How can a small helical protein grip a surface that mixes greasy side chains, exposed backbone and positive charge? It must cover the nonpolar patches while finding partners for any polar groups it shields from water. Our target, a DNA methyltransferase, poses that problem.

Target sequence: MAKRYQIILADPPWCYGSRGARGGKFGELDYSSMTISDMCRMDVESIASPVAHLYMWVTSPFLADCHAVASAWGFKQFIRCEKVWGKVKESGARHGVCGPHGMSDCEFLLLFARGGKTTSMYNGKKRNQYQLEKLPFTGKHSEKPDEFRDMIDHKYVDGLSKLEMFARYSVEGWDVFGNEAPNSITIETKPC

Starting binder: MTEQERYERFARSTLAAFEAVVREMNPELTDEQVAEELRKFVEGQSEAFTRALAEIEARMAAR

Backbone model:
Amino acid sequence: MAKRYQIILADPPWCYGSRGARGGKFGELDYSSMTISDMCRMDVESIASPVAHLYMWVTSPFLADCHAVASAWGFKQFIRCEKVWGKVKESGARHGVCGPHGMSDCEFLLLFARGGKTTSMYNGKKRNQYQLEKLPFTGKHSEKPDEFRDMIDHKYVDGLSKLEMFARYSVEGWDVFGNEAPNSITIETKPC
Amino acid sequence: MTEQERYERFARSTLAAFEAVVREMNPELTDEQVAEELRKFVEGQSEAFTRALAEIEARMAAR
């Protein structure tokens, strides 16, 4: 019986200027430079529980893409922006800078669902529902503070099946899939 | 709910979260300065975000 995940946390490798379907010279899928079409072709739906939550990291240029990828993965219901990481320096001052397209000092953790009554997975404990979390940016590319995974863990009853996609390292209680961590699962791709 | 209606809800919710972030990270900003940051954020997004921004600006003007 194939394992199906009730909680999925994903940090997709969003990439400027690399949109559209492009095979590499050797046709291999490279998770560090995936196109939006490549992400949509990942057969996440087949490993998702019929009743499940998806948490997806995104920055503002990719908001439409994030919505489309979640839908292609079988998560058609957007619930809310669960958290925003407000990037700060160790001093507490803002990390990001203003640019021609606005402030770049935050990232969004969006919550999507599939199936009905997904709130049955919650443990009912008190939790901080305040969206903004001001946490230090350490300079590591794409690495998100571990506090966000801990906040997700805090919400749910014990024993749920959990997957972190595009993971950088293994964490107790989560199966992992990614370029930089030993994968504990495989994810198939849909045919073109 | 249609796919367009789902995306409209997504745009409204996401922009509202961004407004809250702008205000919390920058408590010294005036409403006009907040609106300017929101306009920059919406620039290049779909029309759903433009409509979401119009709703926020209407609420600001009513204050």

Every structure and binding outcome here is computed, and none is measured. Replacements always refer to the binder. Each variant is built on and compared with the reference, the best design so far.

Problem: What is the predicted binding consequence of E24F+K40Q?

Solution: Decline, and a large one. In the reference, binder E24 hydrogen-bonds to target Y130 and touches L132, while binder K40 rests against target H101 and G102. Both charges go, but the variant cannot be placed reliably, so we cannot apportion blame.

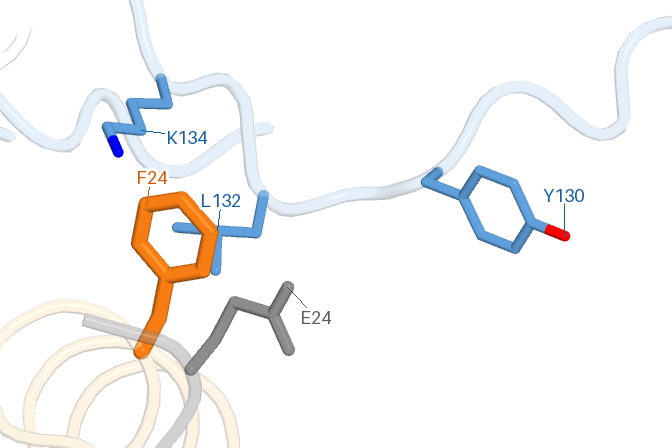
E24F beside target Y130, L132 and K134, with the old side chain gray, the new one orange and target residues blue. Only one of the repeated predictions is pictured each time, with dashes for its possible hydrogen bonds; the text goes by what most predictions agree on, which may be fewer bonds.

Problem: Is M25D expected to increase affinity?

Solution: No; a large decrease is expected. Binder M25, on the first helix, lies against target G86, R94 and L132. No dependable complex emerges with aspartate, which is probably too short and too polar to fill that space.

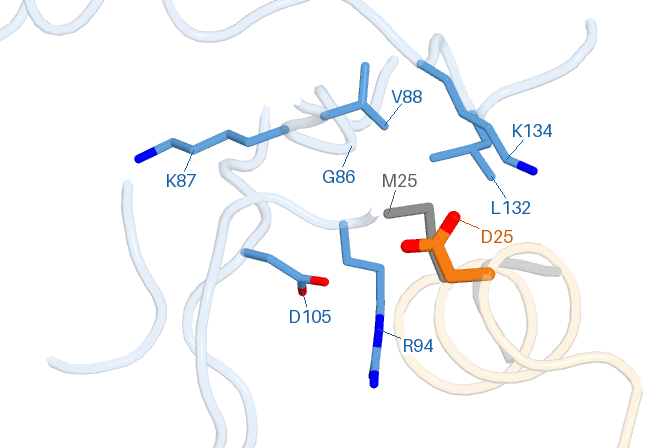
M25D laid onto the reference pose, near target G86, R94, L132 and K134.

Problem: Is the predicted effect of F18E+E24D on affinity positive, negative, or null?

Solution: Strongly negative. Binder F18 covers target C106 and F108, where a carboxylate would plausibly be costly to bury. However, binder E24 is shortened too, and the variant's position on the target is uncertain.

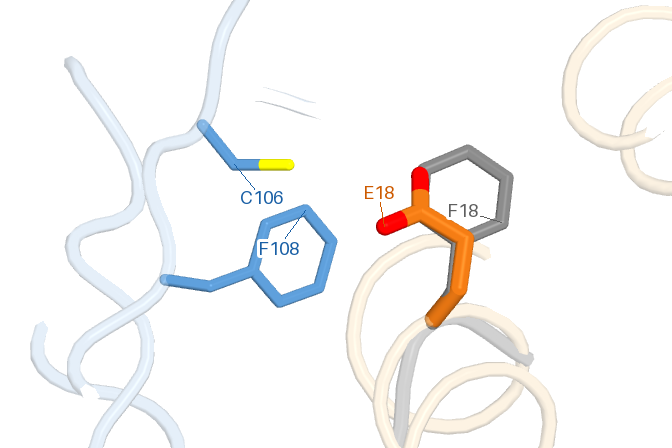
F18E laid onto the reference pose, beside target C106 and F108.

Problem: Is F10L+V21A predicted to hold onto the target as well as the reference does?

Solution: Yes, and far better. Both first-helix side chains shrink. Binder L10 keeps target H67, F78, L110 and F112 but releases L63; binder A21 keeps target L132 but releases V84. Meanwhile, binder S13 gains a hydrogen bond to the backbone of target C81. Less bulk may let the helix settle more snugly, though neither replacement can claim sole credit. This variant becomes the reference.

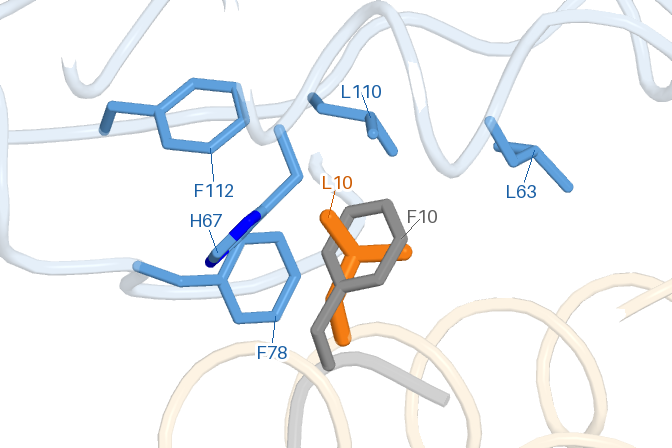
F10L among target L63, H67, F78, L110 and F112.

Problem: What verdict describes the modelled binding consequence of M25A+Q45W?

Solution: Decline, a steep one. Alanine lacks the reach of binder M25 across target G86, M103, L132 and K134. Tryptophan puts a bulky ring where binder Q45, in a loop, hydrogen-bonds to the backbone of target S60. Either could matter, and no trustworthy pose settles it.

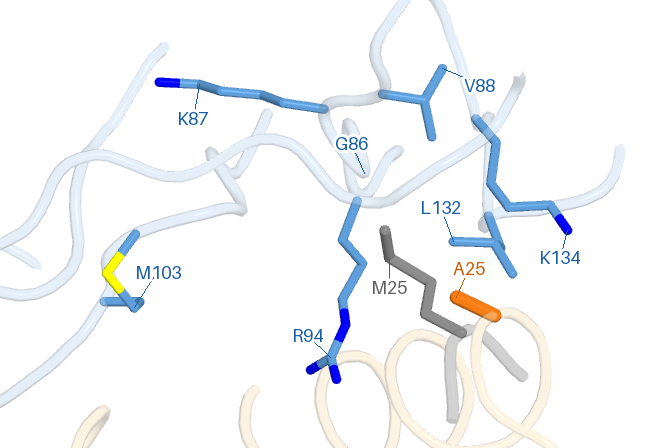
M25A near target G86, R94, M103, L132 and K134.

Problem: Should we expect A21R+E24Y to raise affinity?

Solution: No; a sharp drop is expected. Binder A21 and E24 both touch target L132. Two large side chains may crowd that spot, but without a credible complex this remains a guess.

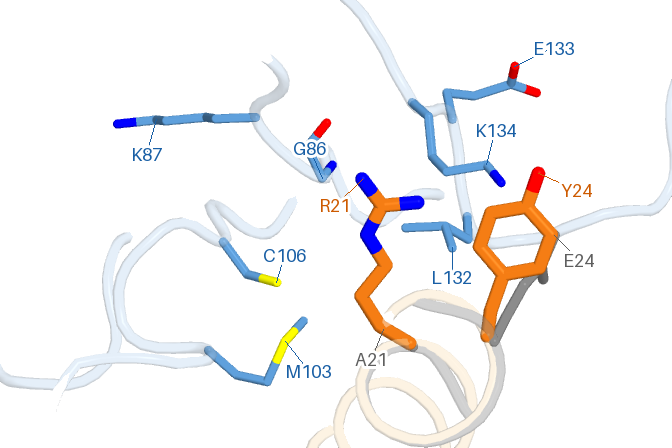
A21R+E24Y laid onto the reference pose, near target G86, L132 and K134.

Problem: Is the computed effect of R6N on affinity positive, negative, or null?

Solution: Positive. Binder R6, early in the first helix, touches target K76 and hydrogen-bonds to its backbone. Asparagine keeps that bond, adds one to the backbone of target F78, and nestles against Q77 and F78. A short amide can both donate and accept, which seems to suit this exposed strand edge. R6N joins F10L+V21A in the reference.

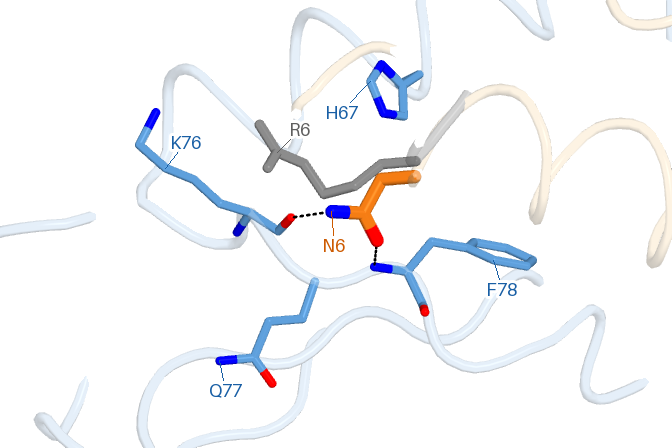
R6N beside target H67, K76, Q77 and F78.

Problem: In the model, does Q45R hold on as well as before?

Solution: No, less well. Arginine retains the bond from binder position 45 to the backbone of target S60 and adds one to its side chain, but binder F41 loses touch with that serine. An extra hydrogen bond may not repay disturbed packing.

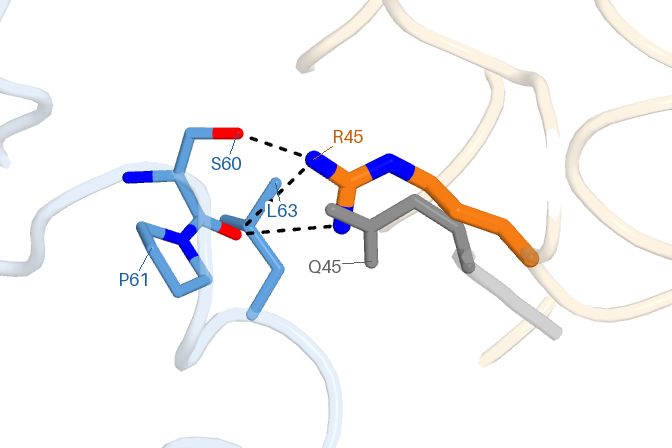
Q45R beside target S60, P61 and L63.

Problem: Give a verdict on the predicted binding consequence of L10M+E24L.

Solution: Decline. Binder M10 reaches target L63 but gives up F112. Binder L24 still touches target L132, yet cannot make glutamate's salt bridge to K134. That lost charge pair is a plausible cause, although the replacements are not separated.

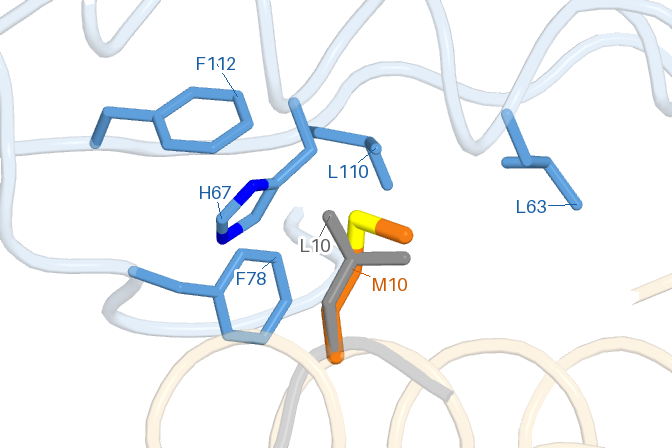
L10M among target L63, H67, F78, L110 and F112.

Problem: Is an increase in affinity expected from F49D?

Solution: No; a large decrease is expected. Binder F49, on the third helix, sits against target L63, which aspartate hardly reaches. New backbone hydrogen bonds elsewhere do not compensate, suggesting that nonpolar cover matters here.

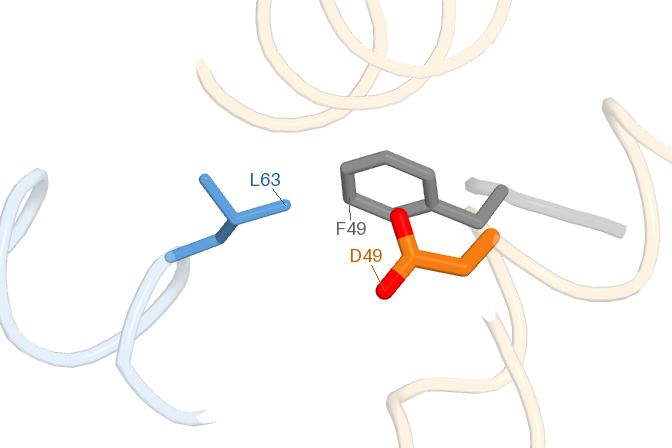
F49D beside target L63.

Problem: Is L10I predicted to have a positive, negative, or null effect on affinity?

Solution: Negative. Binder I10 keeps target H67, F78 and F112 but loses L110. Isoleucine matches leucine in size but branches nearer the backbone, so shape appears to count as well as greasiness.

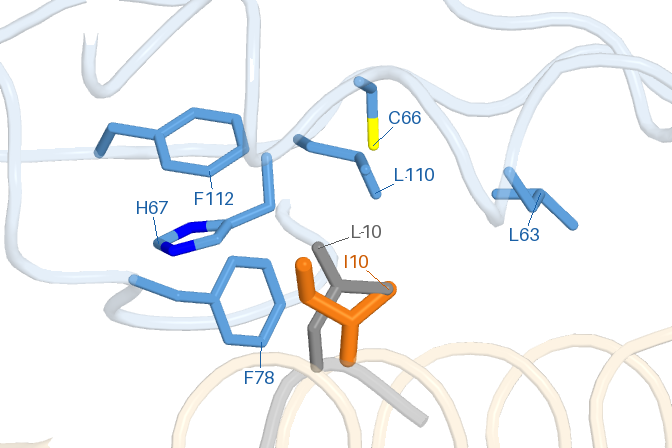
L10I among target L63, H67, F78, L110 and F112.

Problem: Is F18L+F49N expected to keep as firm a hold?

Solution: No, a much weaker one. Binder L18 stays on target F108 while trading M103 for C106. Binder N49 only grazes target L63. This echoes F49D, so position 49 may explain the loss, and we cannot judge F18L alone.

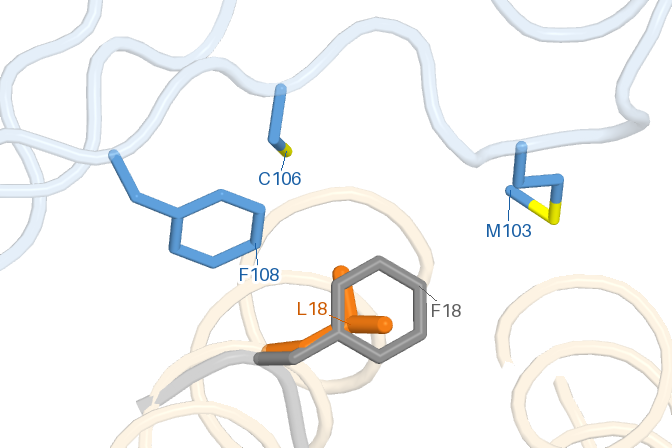
F18L near target M103, C106 and F108.

Problem: What is the computed binding consequence of M25S+N26E?

Solution: Decline. Binder S25 merely brushes the target, giving up methionine's packing on G86, R94, L132 and K134. In the adjoining loop, binder E26 forms a salt bridge with target R94 where asparagine made a hydrogen bond. The new charge pair apparently cannot offset the vacated space.

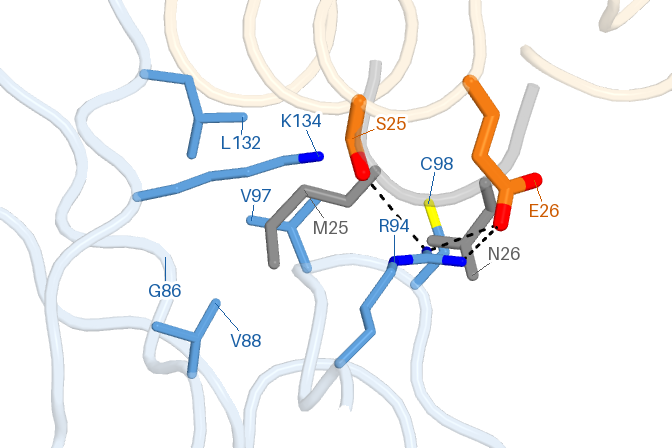
M25S+N26E near target G86, R94, L132 and K134.

Problem: Is E37S expected to strengthen binding?

Solution: No; essentially no change is expected. Binder E37, on the second helix, touches target C98 and hydrogen-bonds to the backbone of M103. Serine touches target G99 instead, while binder V22 picks up C98. The glutamate's bond seems dispensable, and the reference stays unchanged.

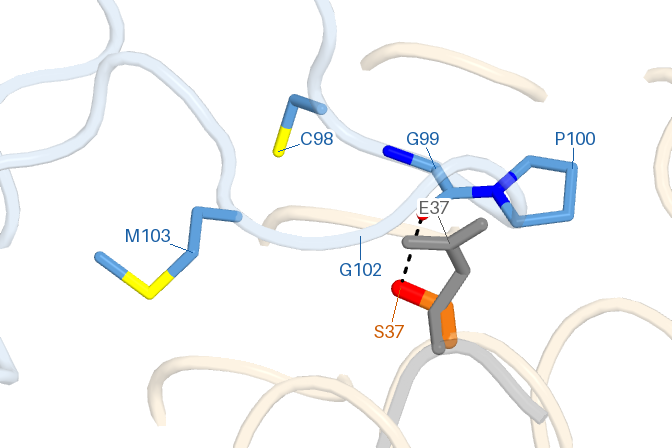
E37S beside target C98, G99 and M103.

Problem: Positive, negative, or null: what is the modelled effect of N6Q+L10F on affinity?

Solution: Negative. Binder Q6 keeps the hydrogen bond to the backbone of target F78, but loses the bond to K76 and the packing on Q77 and F78. Binder F10 gains target L63 and loses F112. Both larger side chains may fit less neatly; their separate costs are unknown.

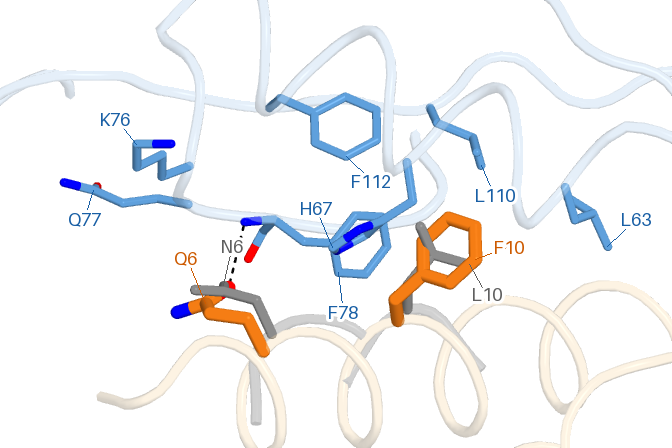
N6Q+L10F near target L63, K76, Q77, F78 and F112.

Problem: Does the prediction have A17I holding on as well as the reference?

Solution: No, far less well. Binder A17 touches only target C81, whereas isoleucine also meets K83, V84 and Q131. Added contacts alone do not explain a loss; perhaps the branched side chain props the first helix away from its best fit.

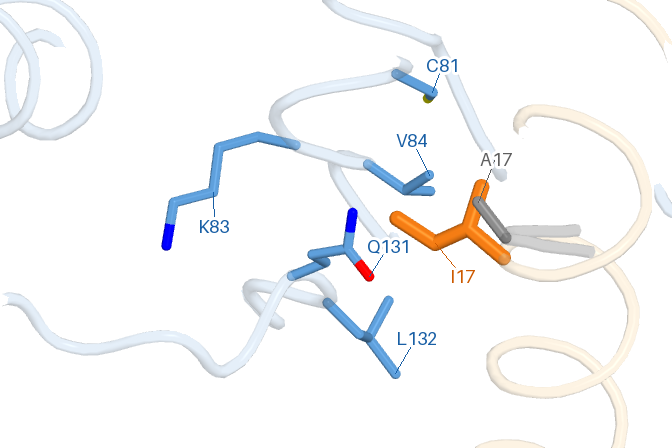
A17I among target C81, K83, V84 and Q131.

Problem: What verdict sums up the expected binding consequence of F41M+F49H?

Solution: Decline, by a wide margin. Binder M41, on the second helix, keeps target S60 and L63 but loses F108. Binder H49 shifts from target L63 to A64. Removing both phenylalanines probably loosens the nonpolar cluster around target L63, though neither effect is isolated.

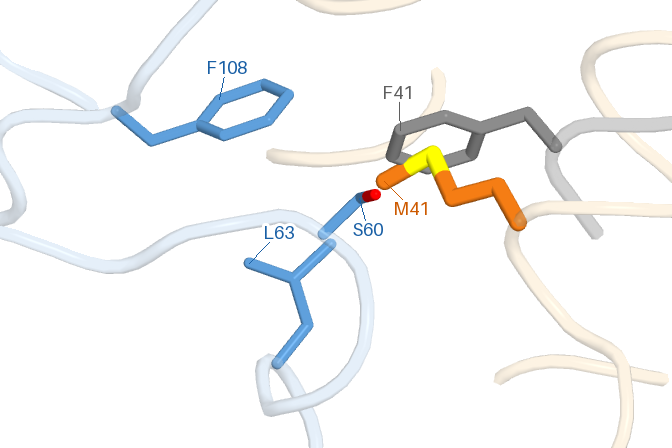
F41M beside target S60, L63 and F108.

The best design overall carries R6N+F10L+V21A. It is predicted to bind far better than the start, with a confidently modelled interface.

Final binder: MTEQENYERLARSTLAAFEAAVREMNPELTDEQVAEELRKFVEGQSEAFTRALAEIEARMAAR

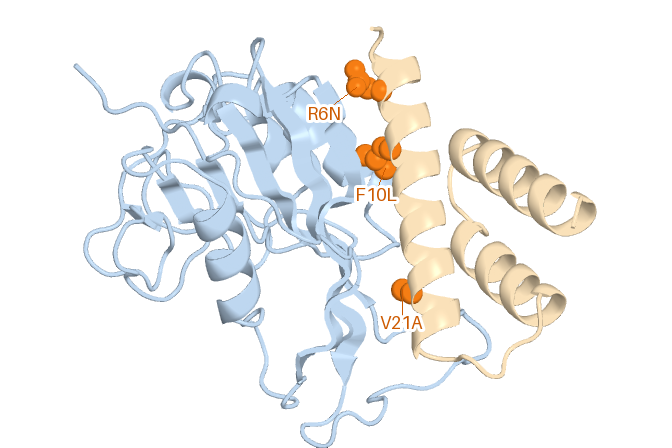
The final complex, with the target pale blue, the binder pale orange and side chains that differ from the start as orange spheres.

What, then, does this target want? The predictions favor well-fitted nonpolar packing: binder L10 against target F78, L110 and F112, binder F49 on target L63, and the long M25 across target G86, L132 and K134. They also favor keeping binder F18 and F41 on target F108, and a small residue at binder position 21, though that evidence comes only from paired replacements. Binder position 17 does better as alanine than as isoleucine.

Around this core, the predictions favor asparagine at binder position 6 for the target's strand backbone, glutamine at 45 for target S60 and, more tentatively, glutamate at 24 for target K134. Binder position 37 tolerates serine. They disfavor short polar residues at binder positions 25 and 49, extra bulk where the first helix lies close to the target, and new contacts bought at the expense of fit.